Reshaping a nanobody against a grass expansin

The starting design was a 122-residue nanobody modelled against an expansin from the PACMAD clade of grasses, with CDR2 and CDR3 making most of the contacts. Every structure and outcome here is a computer prediction, untested by experiment.

Target sequence: MSSASADVVATSAPPPPSSAPAPPIGWLRAHATFYGGADASGTMGGACGYGNLYAQGYGSRTAALSTVLFNDGASCGQCYKIACDRKLEPTWCKPGVTVTVTATNFCPPNLELPDGGWCNSQRPHFDMAQPSWEKIGIASRGIIPVIYQRVPCVRRGGVRFMINGHDYFNLVLVTNVGGAGSIKSMDVKSSDSADWMPMARNWGANFHSMAYLSGKMLSFRVTITDGQTLVFTNVVPAGWTFGMTFASNLQFKSSP

Starting nanobody: QVQLQESGGGLVQAGGSLRLSCAASGTTFRILAMGWYRQAPGKERELVAGISRHGDTKYADSVKGRFTISRDNAKNTVYLQMNSLKPEDTAVYYCAVLVLEDIVEQRFRDYWGQGTQVTVSS

Folding the sequences together gives this model.
């Protein structure tokens, strides 16, 4: 499982202590570094399980989240609007711009540092894909104070399902999720049963079912973290094989 | 590369017990699921019990209440405790694991043990 590391760990100065004014209503305070290189090629294979972010349609507007934000993978897919906090960093913030990123990876504590570094277990931190960080900060700085808020994810097309695994262990990756962006729960139903079977999170955006599903047409019932539920009836045809991806024609609304 | 070492099979009288073990070695941090399958002569291989990386379990109906799957994450070892054995449980038992081999390309691979014979005499 690939985890993010900041490309720039030696900054010229840390942000000032948090004696600064409170952030605007609805915004929270964090810090942001960047990783993955100028073309974001090093951001692939993150802890959310999306693999190649360009192939999955996530591009370079992505971030790795520190422990308190990542929530053990439950935050995978959710979207954040981020702005550089110019009150704390008047020189290295680009004025008047924000960027919206998708959570795609985990930024772990650096156990070689006494306090675990910027992504320690207590700090809210974004390790952003470099092109996205550069929309709000000046790269020679390396670290900036930010304010952020969760926002609905905007996606083109329908929710997609990729099925991996083997018989009796079906691992389903859910991608292109709008609305809250992150999945609360998921159920599967095969064409030969009326019963919905709950799935469990395996890792990131991957959920598993230990039912025998091969050869059967499959439906998914997906509840996202803002409470919306959609039923993707027969989105997987009976001829499916492990490794295939199936796109639906349904998408979550920006808010319930 | 993942290698599996199975042990614990053998001959036992009906009503008896056996404990199978399967130790995985190699690049094992990406094991997503482990399980036991069995194949009797002339029959298809069937799931006996499976366990996810998080401890979720699944049992074949024919073994529920008699068999218990467990895992020791520190040792990357899966166990199958088989109680109240019946002649119908006679089969070759295989350990299998599902591994994520390439996280970027999302390539998954099965690894299977060599099999261990369990024979239940009446």
């Amino acid at each position: 499982m690939s985890s993010a590391s900041a490309d720039v760990v030696a900054t010229s100065a840390p942000p000032p202590p948090s004696s600064a004014p409170a952030p605007p209503i609805g915004w929270l305070r964090a810090h942001a570094t960047f990783y993955g290189g100028a073309d974001a090629s090093g951001t692939m294979g993150g802890a959310c399980g999306y693999g190649n972010l360009y192939a999955q349609g996530y591009g370079s507007r992505t971030a790795a989240l520190s422990t308190v934000l990542f929530n053990d993978g439950a935050s995978c897919g959710q979207c954040y609007k981020i702005a550089c906090d110019r009150k704390l960093e008047p020189t290295w913030c680009k004025p008047g711009v924000t960027v919206t990123v998708t959570a795609t990876n985990f930024c772990p504590p650096n156990l070689e540092l006494p306090d675990g570094g910027w992504c320690n277990s207590q700090r809210p931190h974004f390790d952003m894909a470099q092109p996205s960080w550069e929309k709000i900060g000046i790269a020679s700085r390396g670290i900036i104070p930010v304010i952020y808020q969760r926002v609905p994810c905007v996606r083109r097309g329908g929710v997609r399902f990729m099925i991996n695994g083997h018989d009796y262990f079906n691992l389903v990756l859910v991608t292109n999720v709008g609305g809250a962006g992150s999945i609360k729960s998921m159920d599967v139903k095969s064409s030969d049963s009326a019963d919905w079977m709950p799935m469990a999170r395996n890792w990131g955006a991957n959920f598993h079912s230990m039912a025998y599903l091969s050869g059967k047409m499959l439906s998914f019932r997906v509840t996202i973290t803002d409470g919306q539920t959609l039923v993707f009836t027969n989105v997987v045809p009976a001829g499916w094989t492990f490794g295939m991806t199936f796109a639906s024609n349904l998408q979550f609304k920006s808010s319930p | 590369q993942v290698q599996l070492q199975e042990s614990g099979g053998g001959l036992v009288q009906a009503g008896g017990s056996l404990r199978l073990s399967c130790a995985a070695s190699g690049t094992t941090f990406r094991i997503l699921a482990m399980g036991w399958y069995r194949q009797a002569p002339g029959k298809e291989r069937e799931l006996v019990a499976g366990i996810s990386r998080h401890g979720d379990t699944k049992y074949a109906d024919s073994v529920k209440g008699r068999f218990t799957i467990s895992r020791d994450n520190a040792k990357n070892t899966v166990y199958l405790q088989m109680n109240s054995l019946k002649p119908e449980d006679t089969a070759v038992y295989y350990c299998a694991v599902l591994v994520l081999e390439d996280i970027v390309e999302q390539r998954f691979r099965d690894y299977w043990g060599q099999g261990t014979q369990v024979t239940v005499s009446s």

Residues are numbered sequentially along each chain, without an antibody numbering scheme. The binder's CDR2 met the target around Asn202 and His208. Its CDR3 lay across strands bearing Met162, Phe169, Leu171 and Trp203, and reached the loop from Met44 to Asn52. The binder's framework residues Tyr37 and Leu47 met the target's Asp167 and Tyr168. Each candidate was built on the current lead, initially this design, and compared with it.

Candidate 1. The change p.Leu100Lys replaced a CDR3 leucine that rested against the target's Trp203. The complex was predicted to be less stable, and the change was dropped. Lysine still reached Trp203, but the binder's Ile103 lost its contact with that ring as nearby interactions shifted. A flexible, charged side chain probably covered the tryptophan less well than leucine.

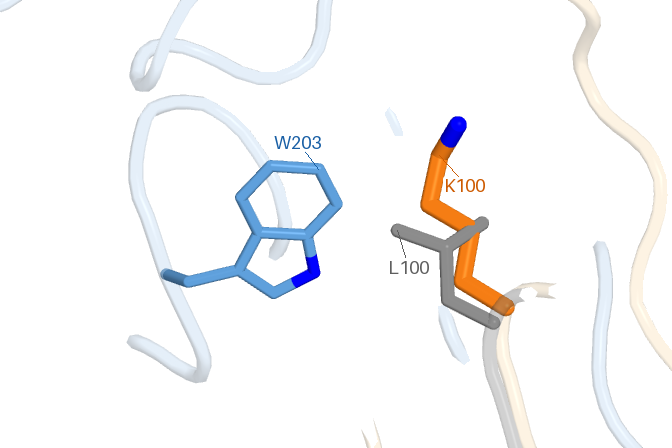
The change p.Leu100Lys beside Trp203, with the old side chain gray, the new one orange and target residues blue. Each close-up shows one of several predicted models, with close polar atoms joined by dashes; the text goes by what most predictions agree on, which may be fewer bonds.

Candidate 2. In CDR3, p.Phe108His altered a ring that lay against the target's Asn164 and Leu171. This binder fell far below the current lead in the predictions and was discarded. No reliable binding arrangement emerged, so its contacts were unknown. Histidine is smaller and more polar, and may have been a poor partner for Leu171.

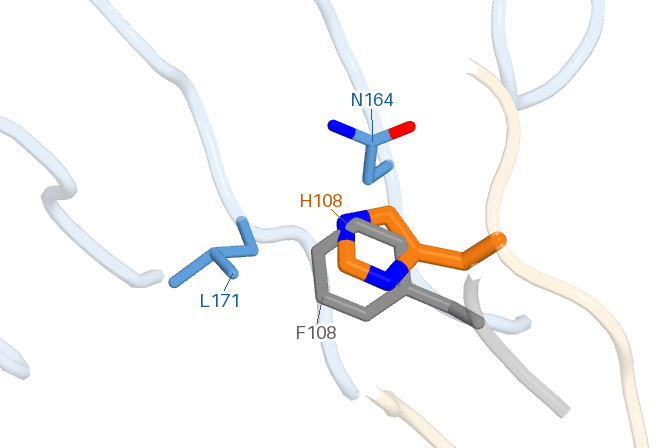
The change p.Phe108His with the target's Asn164 and Leu171.

Candidate 3. The change p.Leu100Arg returned to the binder's leucine beside the target's Trp203. The nanobody was expected to attach less firmly, so leucine stayed. Arginine kept the contact and added no others. Although positive side chains can interact favorably with aromatic rings, the lysine and arginine results suggested that this spot preferred a compact, nonpolar one.

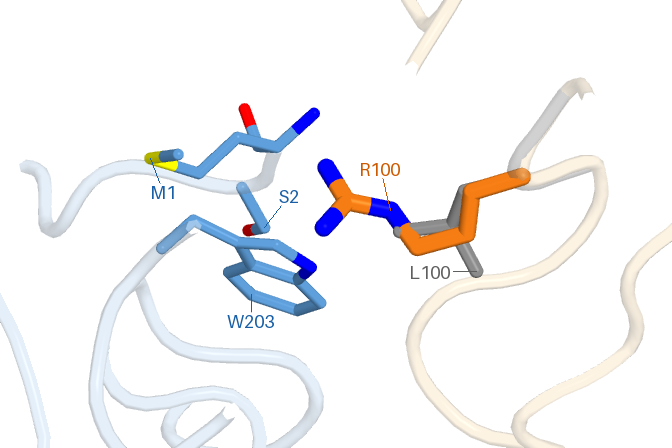
The change p.Leu100Arg with the target's Met1, Ser2 and Trp203.

Candidate 4. This combined p.Arg53Thr and p.Asp56Trp in CDR2 with p.Gln106Glu in CDR3. Arg53 had hydrogen-bonded to the backbone of the target's Asn202, and Asp56 to His208. Gln106 had bonded to Gln56 and the Gly49 backbone while touching Gly51 and Met162. The computed complex was much less stable, and the set was rejected. The binder could not be placed with confidence. Disturbing polar contacts in both loops may have been too much, but no single change could be blamed.

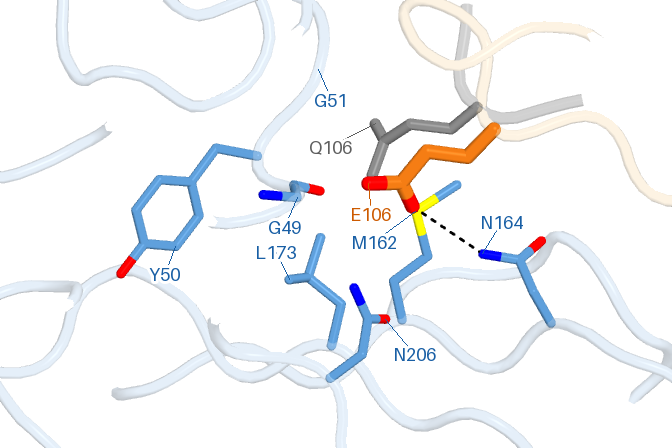
The change p.Gln106Glu among target residues including Gly49, Gly51 and Met162.

Candidate 5. At the base of CDR3, p.Val97Leu enlarged a residue that only grazed the target's His166. Predicted performance matched the current lead, and valine was retained. Leucine was just as marginal a contact, which probably explained the indifference.

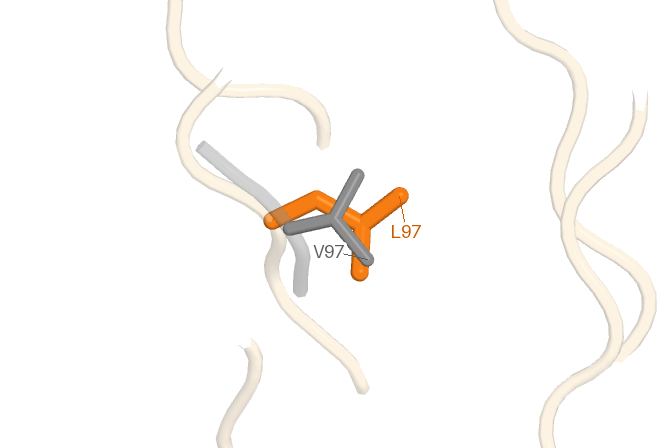
The change p.Val97Leu, with no target residue close enough to be drawn.

Candidate 6. The change p.Ile103Pro replaced a CDR3 residue that touched the target's Met1, Ser2, Gly45 and Trp203. The binder was predicted to hold on more firmly and became the current lead. Proline kept only the Gly45 contact, while the backbone of the binder's Leu32 gained a hydrogen bond to the target's Asn202. Proline restricts backbone motion, so it may have steadied CDR3 in a useful shape.

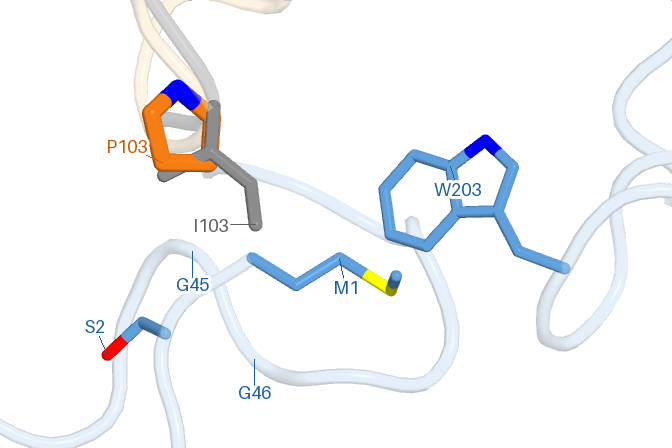
The change p.Ile103Pro with target residues including Met1, Ser2, Gly45 and Trp203.

Candidate 7. In CDR1, p.Leu32Ile altered the residue whose backbone now bonded to the target's Asn202. The modelled complex was about as stable as before, and the change was not kept. Isoleucine nestled against the target's Phe169, Leu171 and Trp203 but lacked the hydrogen bond, so gain and loss may have cancelled.

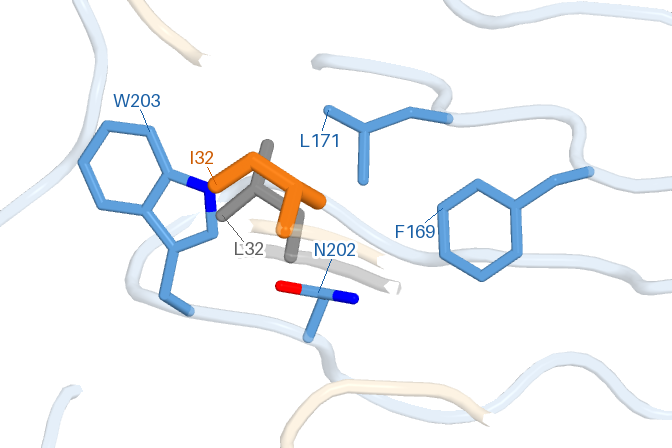
The change p.Leu32Ile with the target's Phe169, Leu171, Asn202 and Trp203.

Candidate 8. This joined p.Ser52Lys in CDR2 to p.Leu98Lys and p.Val104Ile in CDR3. In the current lead, Ser52 touched the target's His208, and Leu98 lay on Gly165 and Phe169. Val104 touched Met44 and shared a backbone hydrogen bond with Asn52. The candidate was predicted to do far worse and was set aside. No dependable pose was found. Burying lysine against Phe169 was a plausible cost, though the changes were not tested separately.

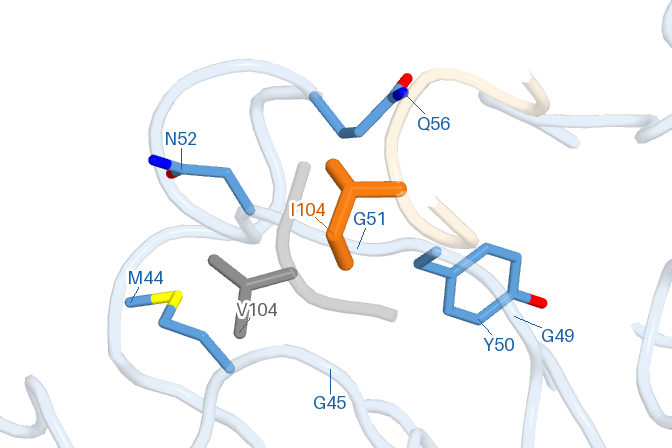
The change p.Val104Ile, overlaid on the earlier design's pose, near target residues including Met44 and Asn52.

Candidate 9. The change p.Phe108Thr put a small polar residue in place of the binder's ring against the target's Asn164 and Leu171. Attachment was expected to be much weaker, so phenylalanine stayed. As with histidine, the binder had no trustworthy placement. Both results pointed to a need for a large hydrophobic side chain here.

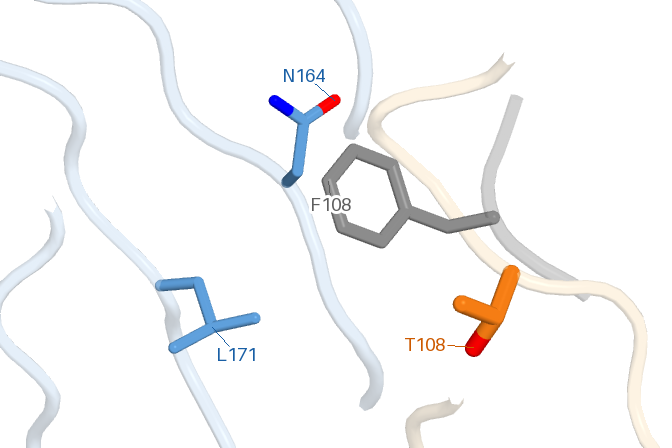
The change p.Phe108Thr with the target's Asn164 and Leu171.

Candidate 10. In CDR2, p.Thr57Val swapped a hydroxyl for a methyl group on a residue that just brushed the target's Met210. Predicted stability was essentially unchanged, and threonine was kept. Valine made the same glancing contact, suggesting that the interface asked little of this position.

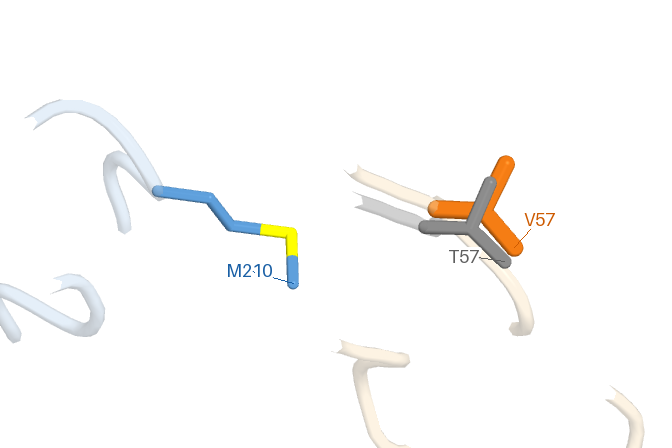
The change p.Thr57Val near the target's Met210.

Candidate 11. The change p.His54Phe replaced a CDR2 histidine that leaned on the target's Asn202 and hydrogen-bonded to its backbone. The modelled binder underperformed the current lead and went no further. Phenylalanine preserved the touch but could not form the bond, and the binder's Leu32 also lost its bond to Asn202. This site appeared to need a ring with polar atoms.

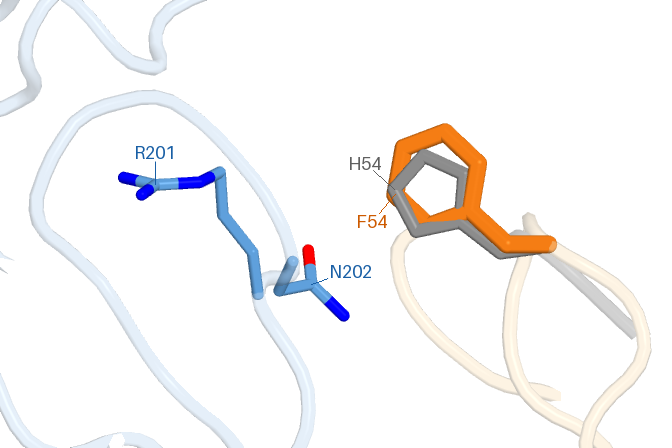
The change p.His54Phe with the target's Arg201 and Asn202.

Candidate 12. Here p.Ser52Gly and p.Asp56Ala in CDR2 accompanied p.Leu98Phe in CDR3. Ser52 had touched the target's His208, Asp56 had hydrogen-bonded to it, and Leu98 had lain on Gly165 and Phe169. The binder was predicted to attach less firmly, and the combination was dropped. Phe98 extended its reach to the target's Asn164 and His166, but Gly52 and Ala56 merely skimmed Met210. Letting go of His208 may have outweighed the broader CDR3 contact.

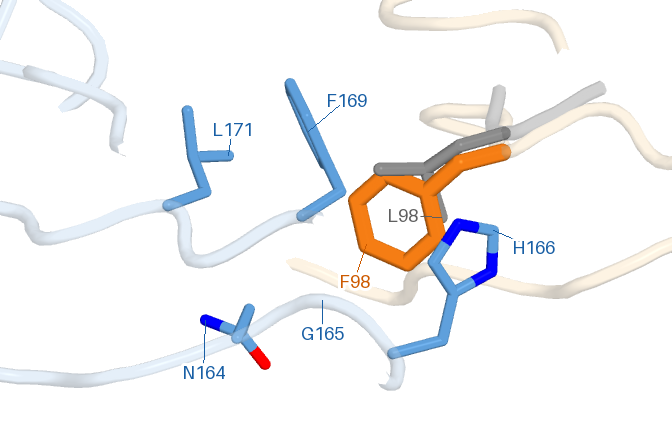
The change p.Leu98Phe with the target's Asn164, Gly165, His166, Phe169 and Leu171.

Candidate 13. The change p.Gln106Trp replaced the CDR3 glutamine that bonded to the target's Gly49 and Gln56 and touched Gly51 and Met162. The complex was computed to be far less stable, and the change was rejected. Tryptophan lay against the target's Met162, Asn164, Leu171, Leu173 and Asn206, giving up the hydrogen bonds and the Gly51 contact. It was probably too bulky to sit beside that loop.

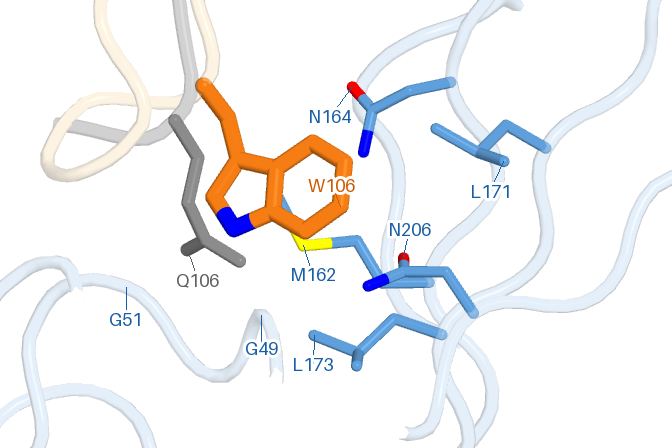
The change p.Gln106Trp among target residues including Gly51, Met162, Leu171 and Leu173.

Candidate 14. This time p.Leu98Phe came alone, replacing the binder's leucine on the target's Gly165 and Phe169. It outperformed the current lead in the predictions and took its place. The ring spanned the target's Asn164, Gly165, His166 and Phe169. The binder's Leu32 also gained contact with Phe169, and its His54 bonded to the target's Arg201 backbone. Glycine's missing side chain likely left room for a flat ring. The result implicated the CDR2 changes in candidate 12's setback.

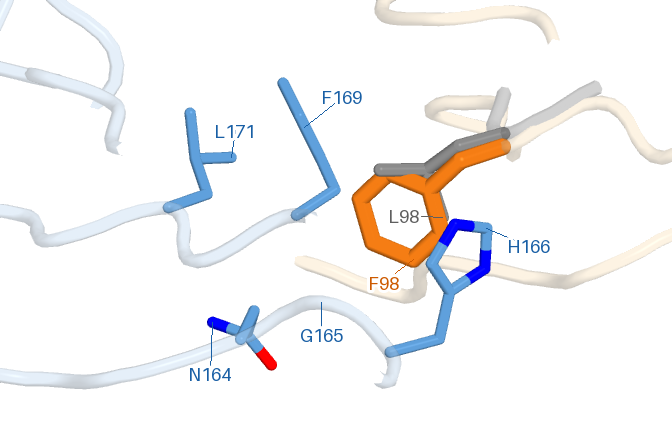
The change p.Leu98Phe over the target's Asn164, Gly165, His166, Phe169 and Leu171.

Candidate 15. This changed each CDR, with p.Leu32Pro, p.Arg53Asn and p.Gln106Leu. Leu32 had touched the target's Phe169, both Leu32 and Arg53 had bonded to Asn202, and Gln106 had bonded to Gly49 and Gln56. Firmer attachment was predicted, and all three changes entered the current lead. Pro32 kept its backbone bond while contacting the target's Phe169, Leu171 and Trp203. Asn53 retained the bond to the Asn202 backbone and added one to its side chain. Leu106 traded hydrogen bonds for a fit against the target's Tyr50, Gly51 and Met162, and the binder's Ser52 gained a bond to His208. Any of these could have helped, and none was isolated.

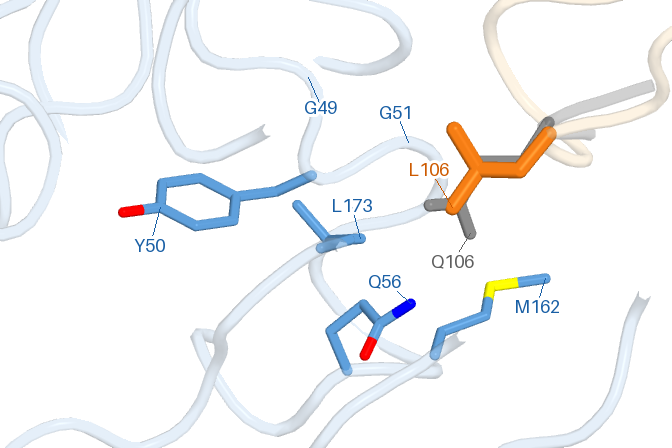
The change p.Gln106Leu among target residues including Tyr50, Gly51, Gln56 and Met162.

Candidate 16. In CDR2, p.Asp56Tyr replaced the aspartate hydrogen-bonded to the target's His208. The complex was predicted to be about as stable as before, so aspartate remained. Tyrosine settled against the target's Ala200, while the binder's Tyr37 and Lys58 lost contacts with Asp167 and Tyr212, respectively. The new contact may have offset the losses, with the binder's Ser52 still holding His208.

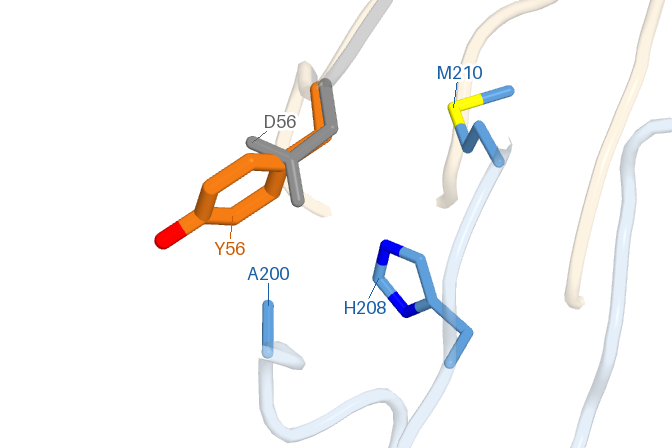
The change p.Asp56Tyr with the target's Ala200, His208 and Met210.

The best design overall was candidate 15, carrying p.Leu32Pro, p.Arg53Asn, p.Leu98Phe, p.Ile103Pro and p.Gln106Leu. It was predicted to bind far better than the starting nanobody, with a confidently modelled interface.

Final nanobody: QVQLQESGGGLVQAGGSLRLSCAASGTTFRIPAMGWYRQAPGKERELVAGISNHGDTKYADSVKGRFTISRDNAKNTVYLQMNSLKPEDTAVYYCAVFVLEDPVELRFRDYWGQGTQVTVSS

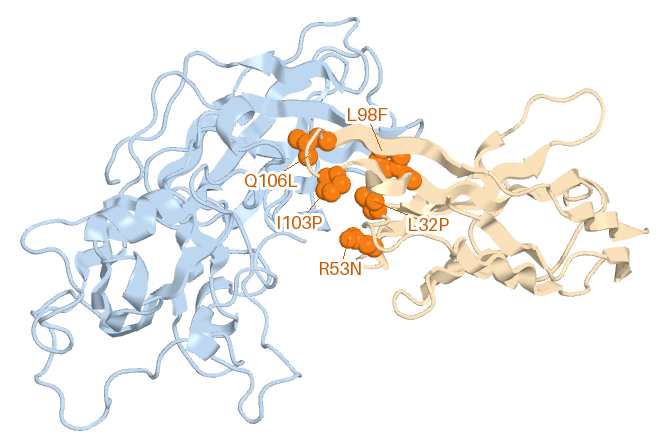
The whole final complex, with the target pale blue, the binder pale orange and side chains that differ from the start as orange spheres.

For this expansin, the predictions favored hydrophobic cover over the target's Phe169, Leu171 and Trp203. That meant phenylalanine at binder positions 98 and 108 and leucine at 100, joined by proline at 32. Proline also suited position 103, despite touching less of the target. Leucine fitted at 106 beside the target's Tyr50 and Met162, though it was only tried alongside other changes.

Next to that patch, the predictions favored hydrogen bonds to the target's Asn202 from the binder's Asn53, His54 and Pro32 backbone, and a polar partner for His208 at position 52 or 56. They disfavored positive charge at 100, smaller polar residues at 108, tryptophan at 106, phenylalanine at 54, and trimming 52 and 56 together.